User: The target is an OmpR/PhoB-type domain-containing protein: MHAVATVGRAKEAVGTPDAAGTLRAGGVVMDLGRRRARADGREVVLTATEFDLLSALLRRPGLVHSRERLLSQVWGHTAAAGTRTVDVHVAQVRAKLGDASPIRTVRGVGYTADA

The starting minibinder is: SESPRERLERKMMAFIAAIAEFDPEAEELGEQVRAAHRRGDVAEVDRLAEGYNPDLAEIFRQLFREAQ

Where do they meet?

Advisor: The binder covers a target helix running through R84, V88 and Q92, while its E21 and F22 reach the neighboring strands around target T105 and Y111. All structures and binding effects here are computed, not measured.

User: What does the binder replacement I59Q do?

Advisor: Predicted affinity is about the same. On helix 4, glutamine rests against target Q92 just as isoleucine does, so that contact seems to tolerate polarity. The starting sequence remains the working design.

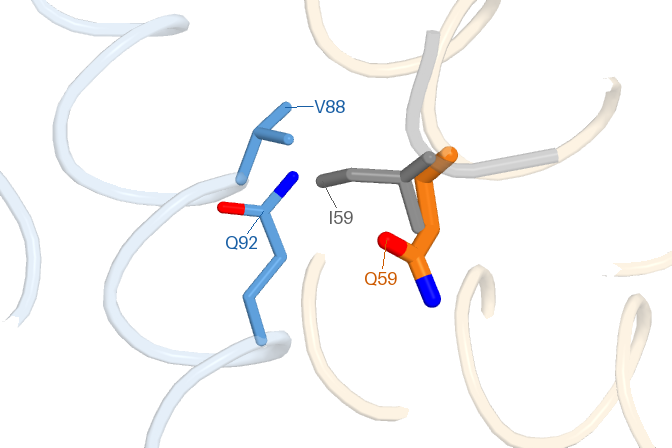
I59Q near target V88 and Q92, with the old side chain gray, the new one orange and target residues blue. These views use one predicted model apiece and draw its polar contacts as dashes; the text goes by what most predictions agree on, which may be fewer bonds.

User: And F15L?

Advisor: Predicted affinity is far higher, and L15 enters the working design. On helix 1, phenylalanine touches target A91 and Q92; leucine keeps only A91, which binder A18 now also meets. The smaller hydrophobic side chain may let the helices settle together.

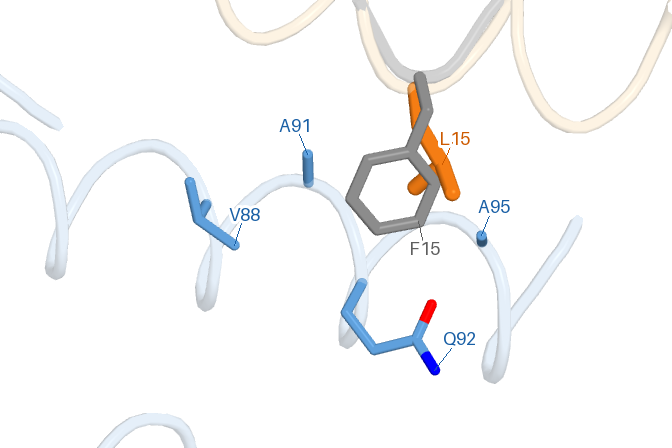
F15L beside target V88, A91, Q92 and A95.

User: How does Y52Q fare?

Advisor: This variant has far lower predicted affinity, so Y52 stays. Tyrosine, on helix 3, lies against target R84 and hydrogen-bonds to it, including through the backbone. Glutamine keeps the contact without those bonds. Binder E21 also loses its salt bridge to target R94, and other helix 1 contacts rearrange, suggesting a shift across the interface.

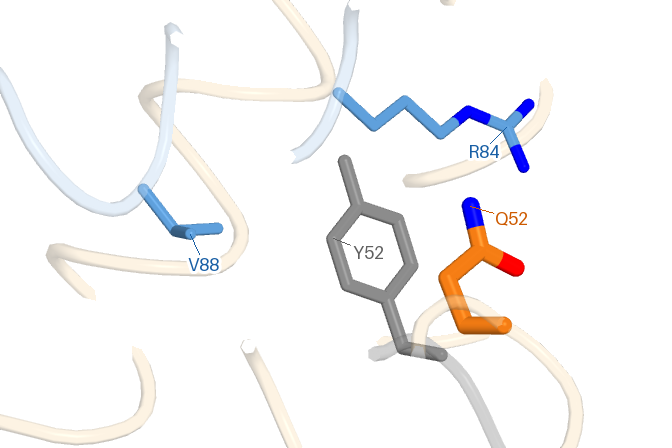
Y52Q beside target R84 and V88.

User: What about F22M?

Advisor: Predicted affinity is higher, and the working design now carries L15 and M22. This helix 1 position keeps target R67, T105, G110 and Y111, trading G108 and V109 for R107. Flexible methionine may fit that pocket better than a rigid ring.

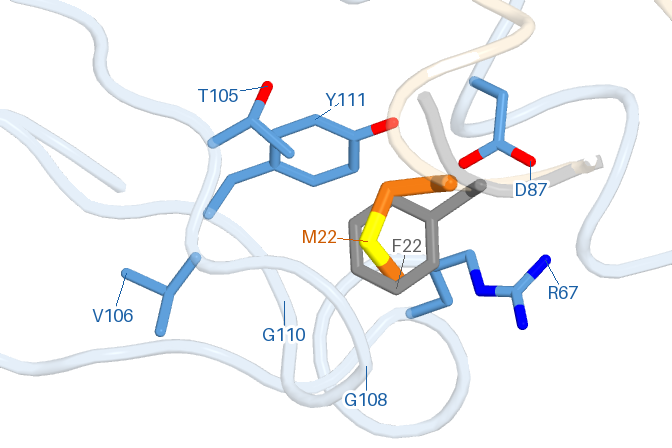
F22M among target R67, D87, T105, V106, G108, G110 and Y111.

User: What happens with N53D?

Advisor: Predicted affinity hardly moves, and N53 stays. This loop asparagine hydrogen-bonds to target T85 and touches V88. Aspartate touches R84, T85 and V88 and bonds to the T85 backbone, while binder D55 gains a bond to T85. The extra contacts bring no evident benefit.

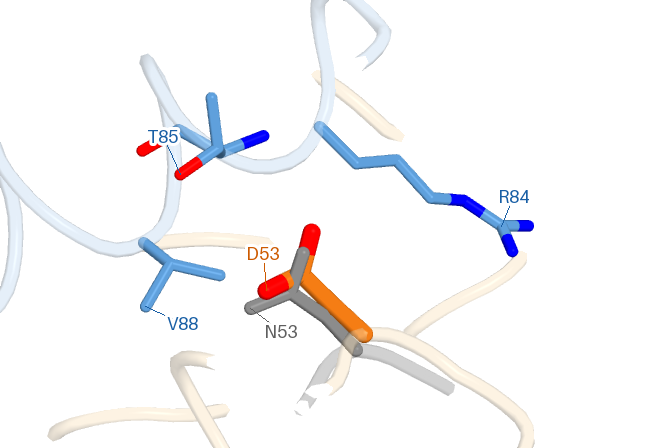
N53D beside target R84, T85 and V88.

User: And E25Y?

Advisor: Predicted affinity is similar, so E25 remains. Its salt bridge from helix 2 to target R84 gives way to a glancing tyrosine contact. The bridge may be dispensable because binder D23 also pairs with that arginine.

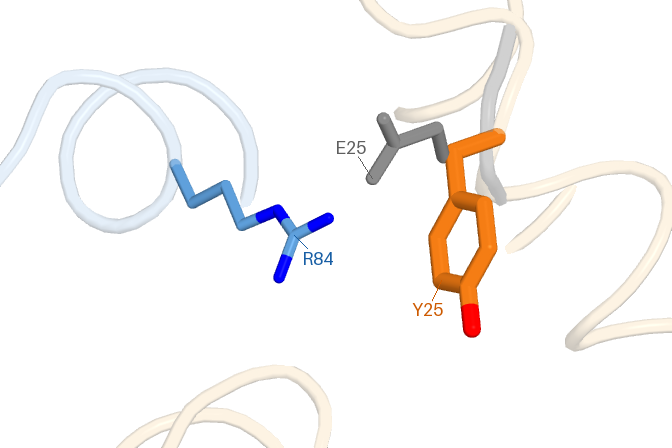
E25Y beside target R84.

User: What does Y52W give?

Advisor: It leaves predicted affinity essentially unchanged, and Y52 stays. Tryptophan preserves both the packing and the backbone hydrogen bond with target R84, so another large ring bearing a polar group appears to serve.

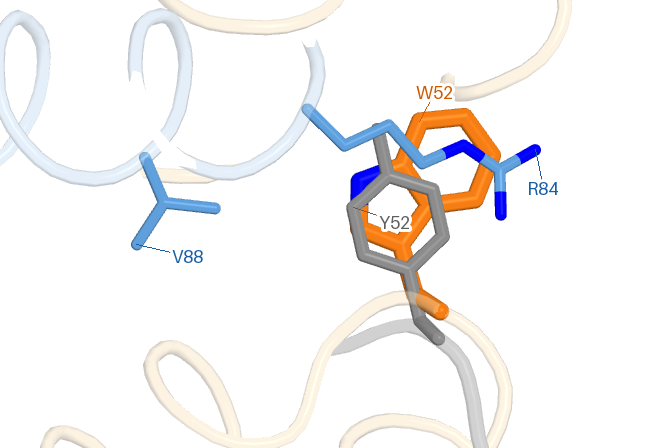
Y52W beside target R84 and V88.

User: And Y52F?

Advisor: Predicted affinity is far lower, and the replacement is dropped. Phenylalanine still meets target R84, but the backbone hydrogen bond disappears. Since only a hydroxyl is removed, the polar group of tyrosine or tryptophan may help position the residue for that bond.

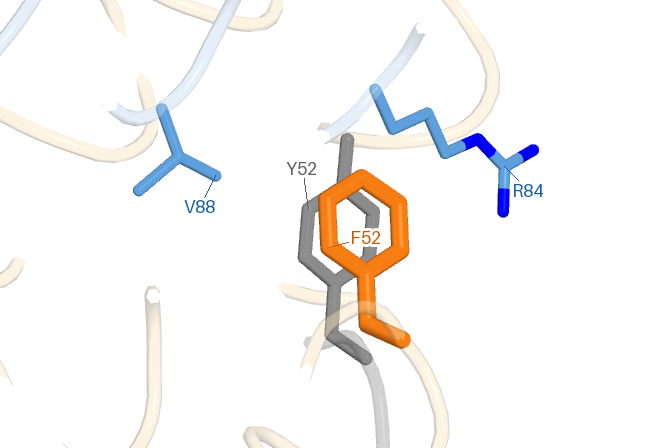
Y52F beside target R84 and V88.

User: How does I59V compare?

Advisor: The variant is level with the working design in predicted affinity, so I59 stays. The shorter valine still reaches target Q92, and binder D55 gains a hydrogen bond to target T85. As with glutamine, position 59 looks permissive.

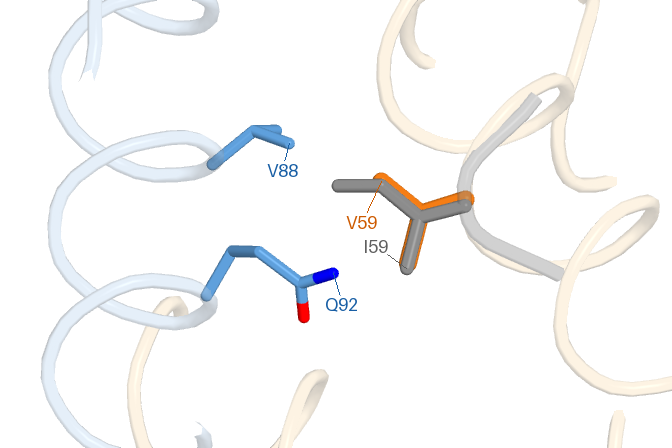
I59V beside target V88 and Q92.

User: What about A18L?

Advisor: There is little change in predicted affinity, and A18 is kept. Alanine on helix 1 touches target A91, while leucine extends to R94 as well. There seems to be room for bulk here, but no reward for it.

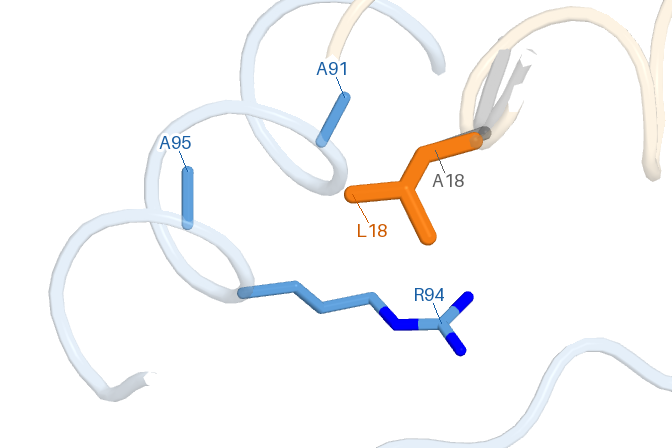
A18L beside target A91, R94 and A95.

User: What follows from M22G?

Advisor: Predicted affinity is lower, so M22 stays. Glycine makes a backbone hydrogen bond to target R67 but gives up methionine's packing against R67, T105, R107, G110 and Y111. Emptying the pocket probably costs more than the bond returns.

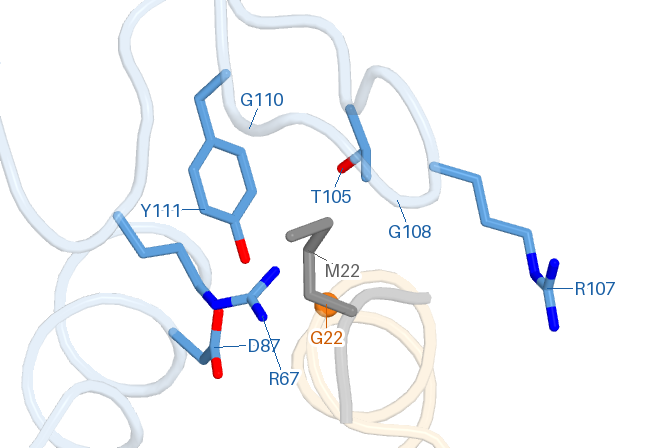
M22G among target R67, D87, T105, R107, G108, G110 and Y111.

User: And Y52S?

Advisor: Serine gives far lower predicted affinity and is not adopted. The variant cannot be placed reliably on the target, so its contacts are unknown. A hydroxyl on a short side chain presumably cannot replace tyrosine's ring against target R84.

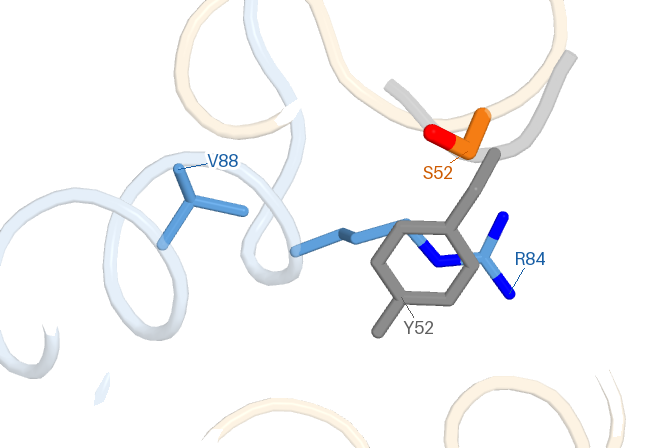
Y52S laid onto the working design's pose, beside target R84 and V88.

User: What does E21Q do?

Advisor: Predicted affinity holds about steady, and E21 remains. Its salt bridge to target R94 becomes a hydrogen bond, the bond and packing with T105 persist, and contact with R107 is lost. Hydrogen bonding appears sufficient here without the charge.

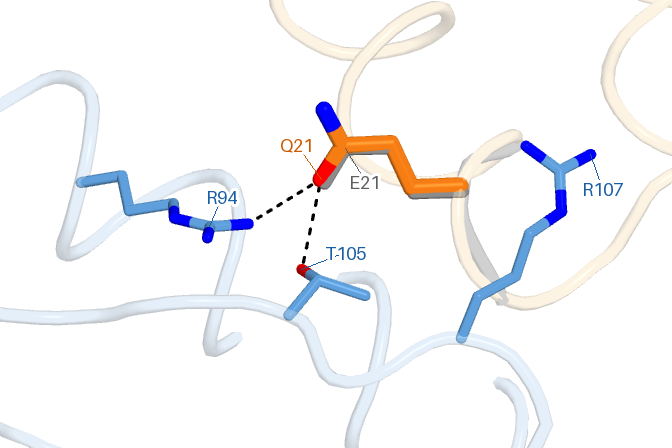
E21Q beside target R94, T105 and R107.

User: How about M22Y?

Advisor: Predicted affinity comes out lower, so methionine is retained. Tyrosine keeps target R67, T105, G110 and Y111 but exchanges R107 for D87. As with phenylalanine, a rigid ring seems to suit this pocket less well.

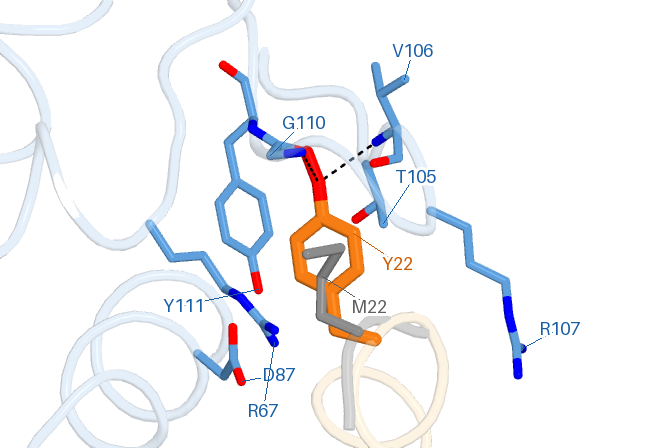
M22Y among target R67, D87, T105, V106, R107, G110 and Y111.

User: And Y52G?

Advisor: Predicted affinity is far lower, and Y52 stays. No dependable bound arrangement emerges, so there are no new contacts to compare. Glycine removes the ring that lies against target R84 and may also loosen binder helix 3.

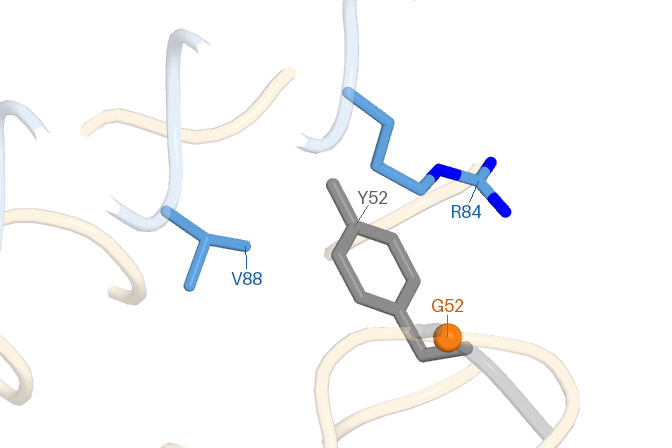
Y52G laid onto the working design's pose, beside target R84 and V88.

User: What happens with M22K?

Advisor: With lysine, predicted affinity is lower, so M22 remains. Lysine still touches target R67, T105 and Y111 but loses R107 and G110. Its positive charge sits close to R67, and repulsion is a likely contributor.

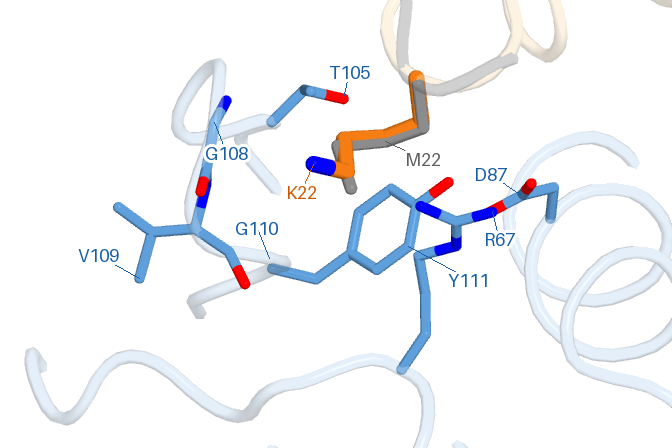
M22K among target R67, D87, T105, G108, V109, G110 and Y111.

User: Which design is best overall, and what does this target want?

Advisor: The best carries F15L and F22M, with far higher predicted affinity than the start and a confidently modelled interface: SESPRERLERKMMALIAAIAEMDPEAEELGEQVRAAHRRGDVAEVDRLAEGYNPDLAEIFRQLFREAQ

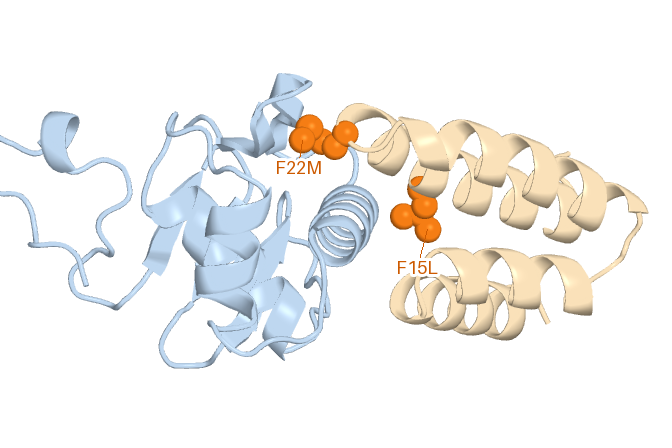
The whole complex, with the target pale blue, the binder pale orange and binder L15 and M22 as orange spheres.

The predictions favor particular side chains at binder positions 15, 22 and 52. At 15, they prefer leucine to the bulkier phenylalanine against target A91. At 22, they favor flexible, uncharged methionine in the pocket between target R67, T105 and Y111, over phenylalanine, tyrosine, glycine or positively charged lysine. At 52, they call for a large aromatic with a polar group, tyrosine or tryptophan, against target R84. Glutamine, phenylalanine, serine and glycine there all give far lower predicted affinity.

Binder positions 18, 21, 25, 53 and 59 tolerate the replacements tried, and added contacts there do not raise predicted affinity. Binder I19, D23, D55 and L56 also line the modelled interface, but their preferences are untested.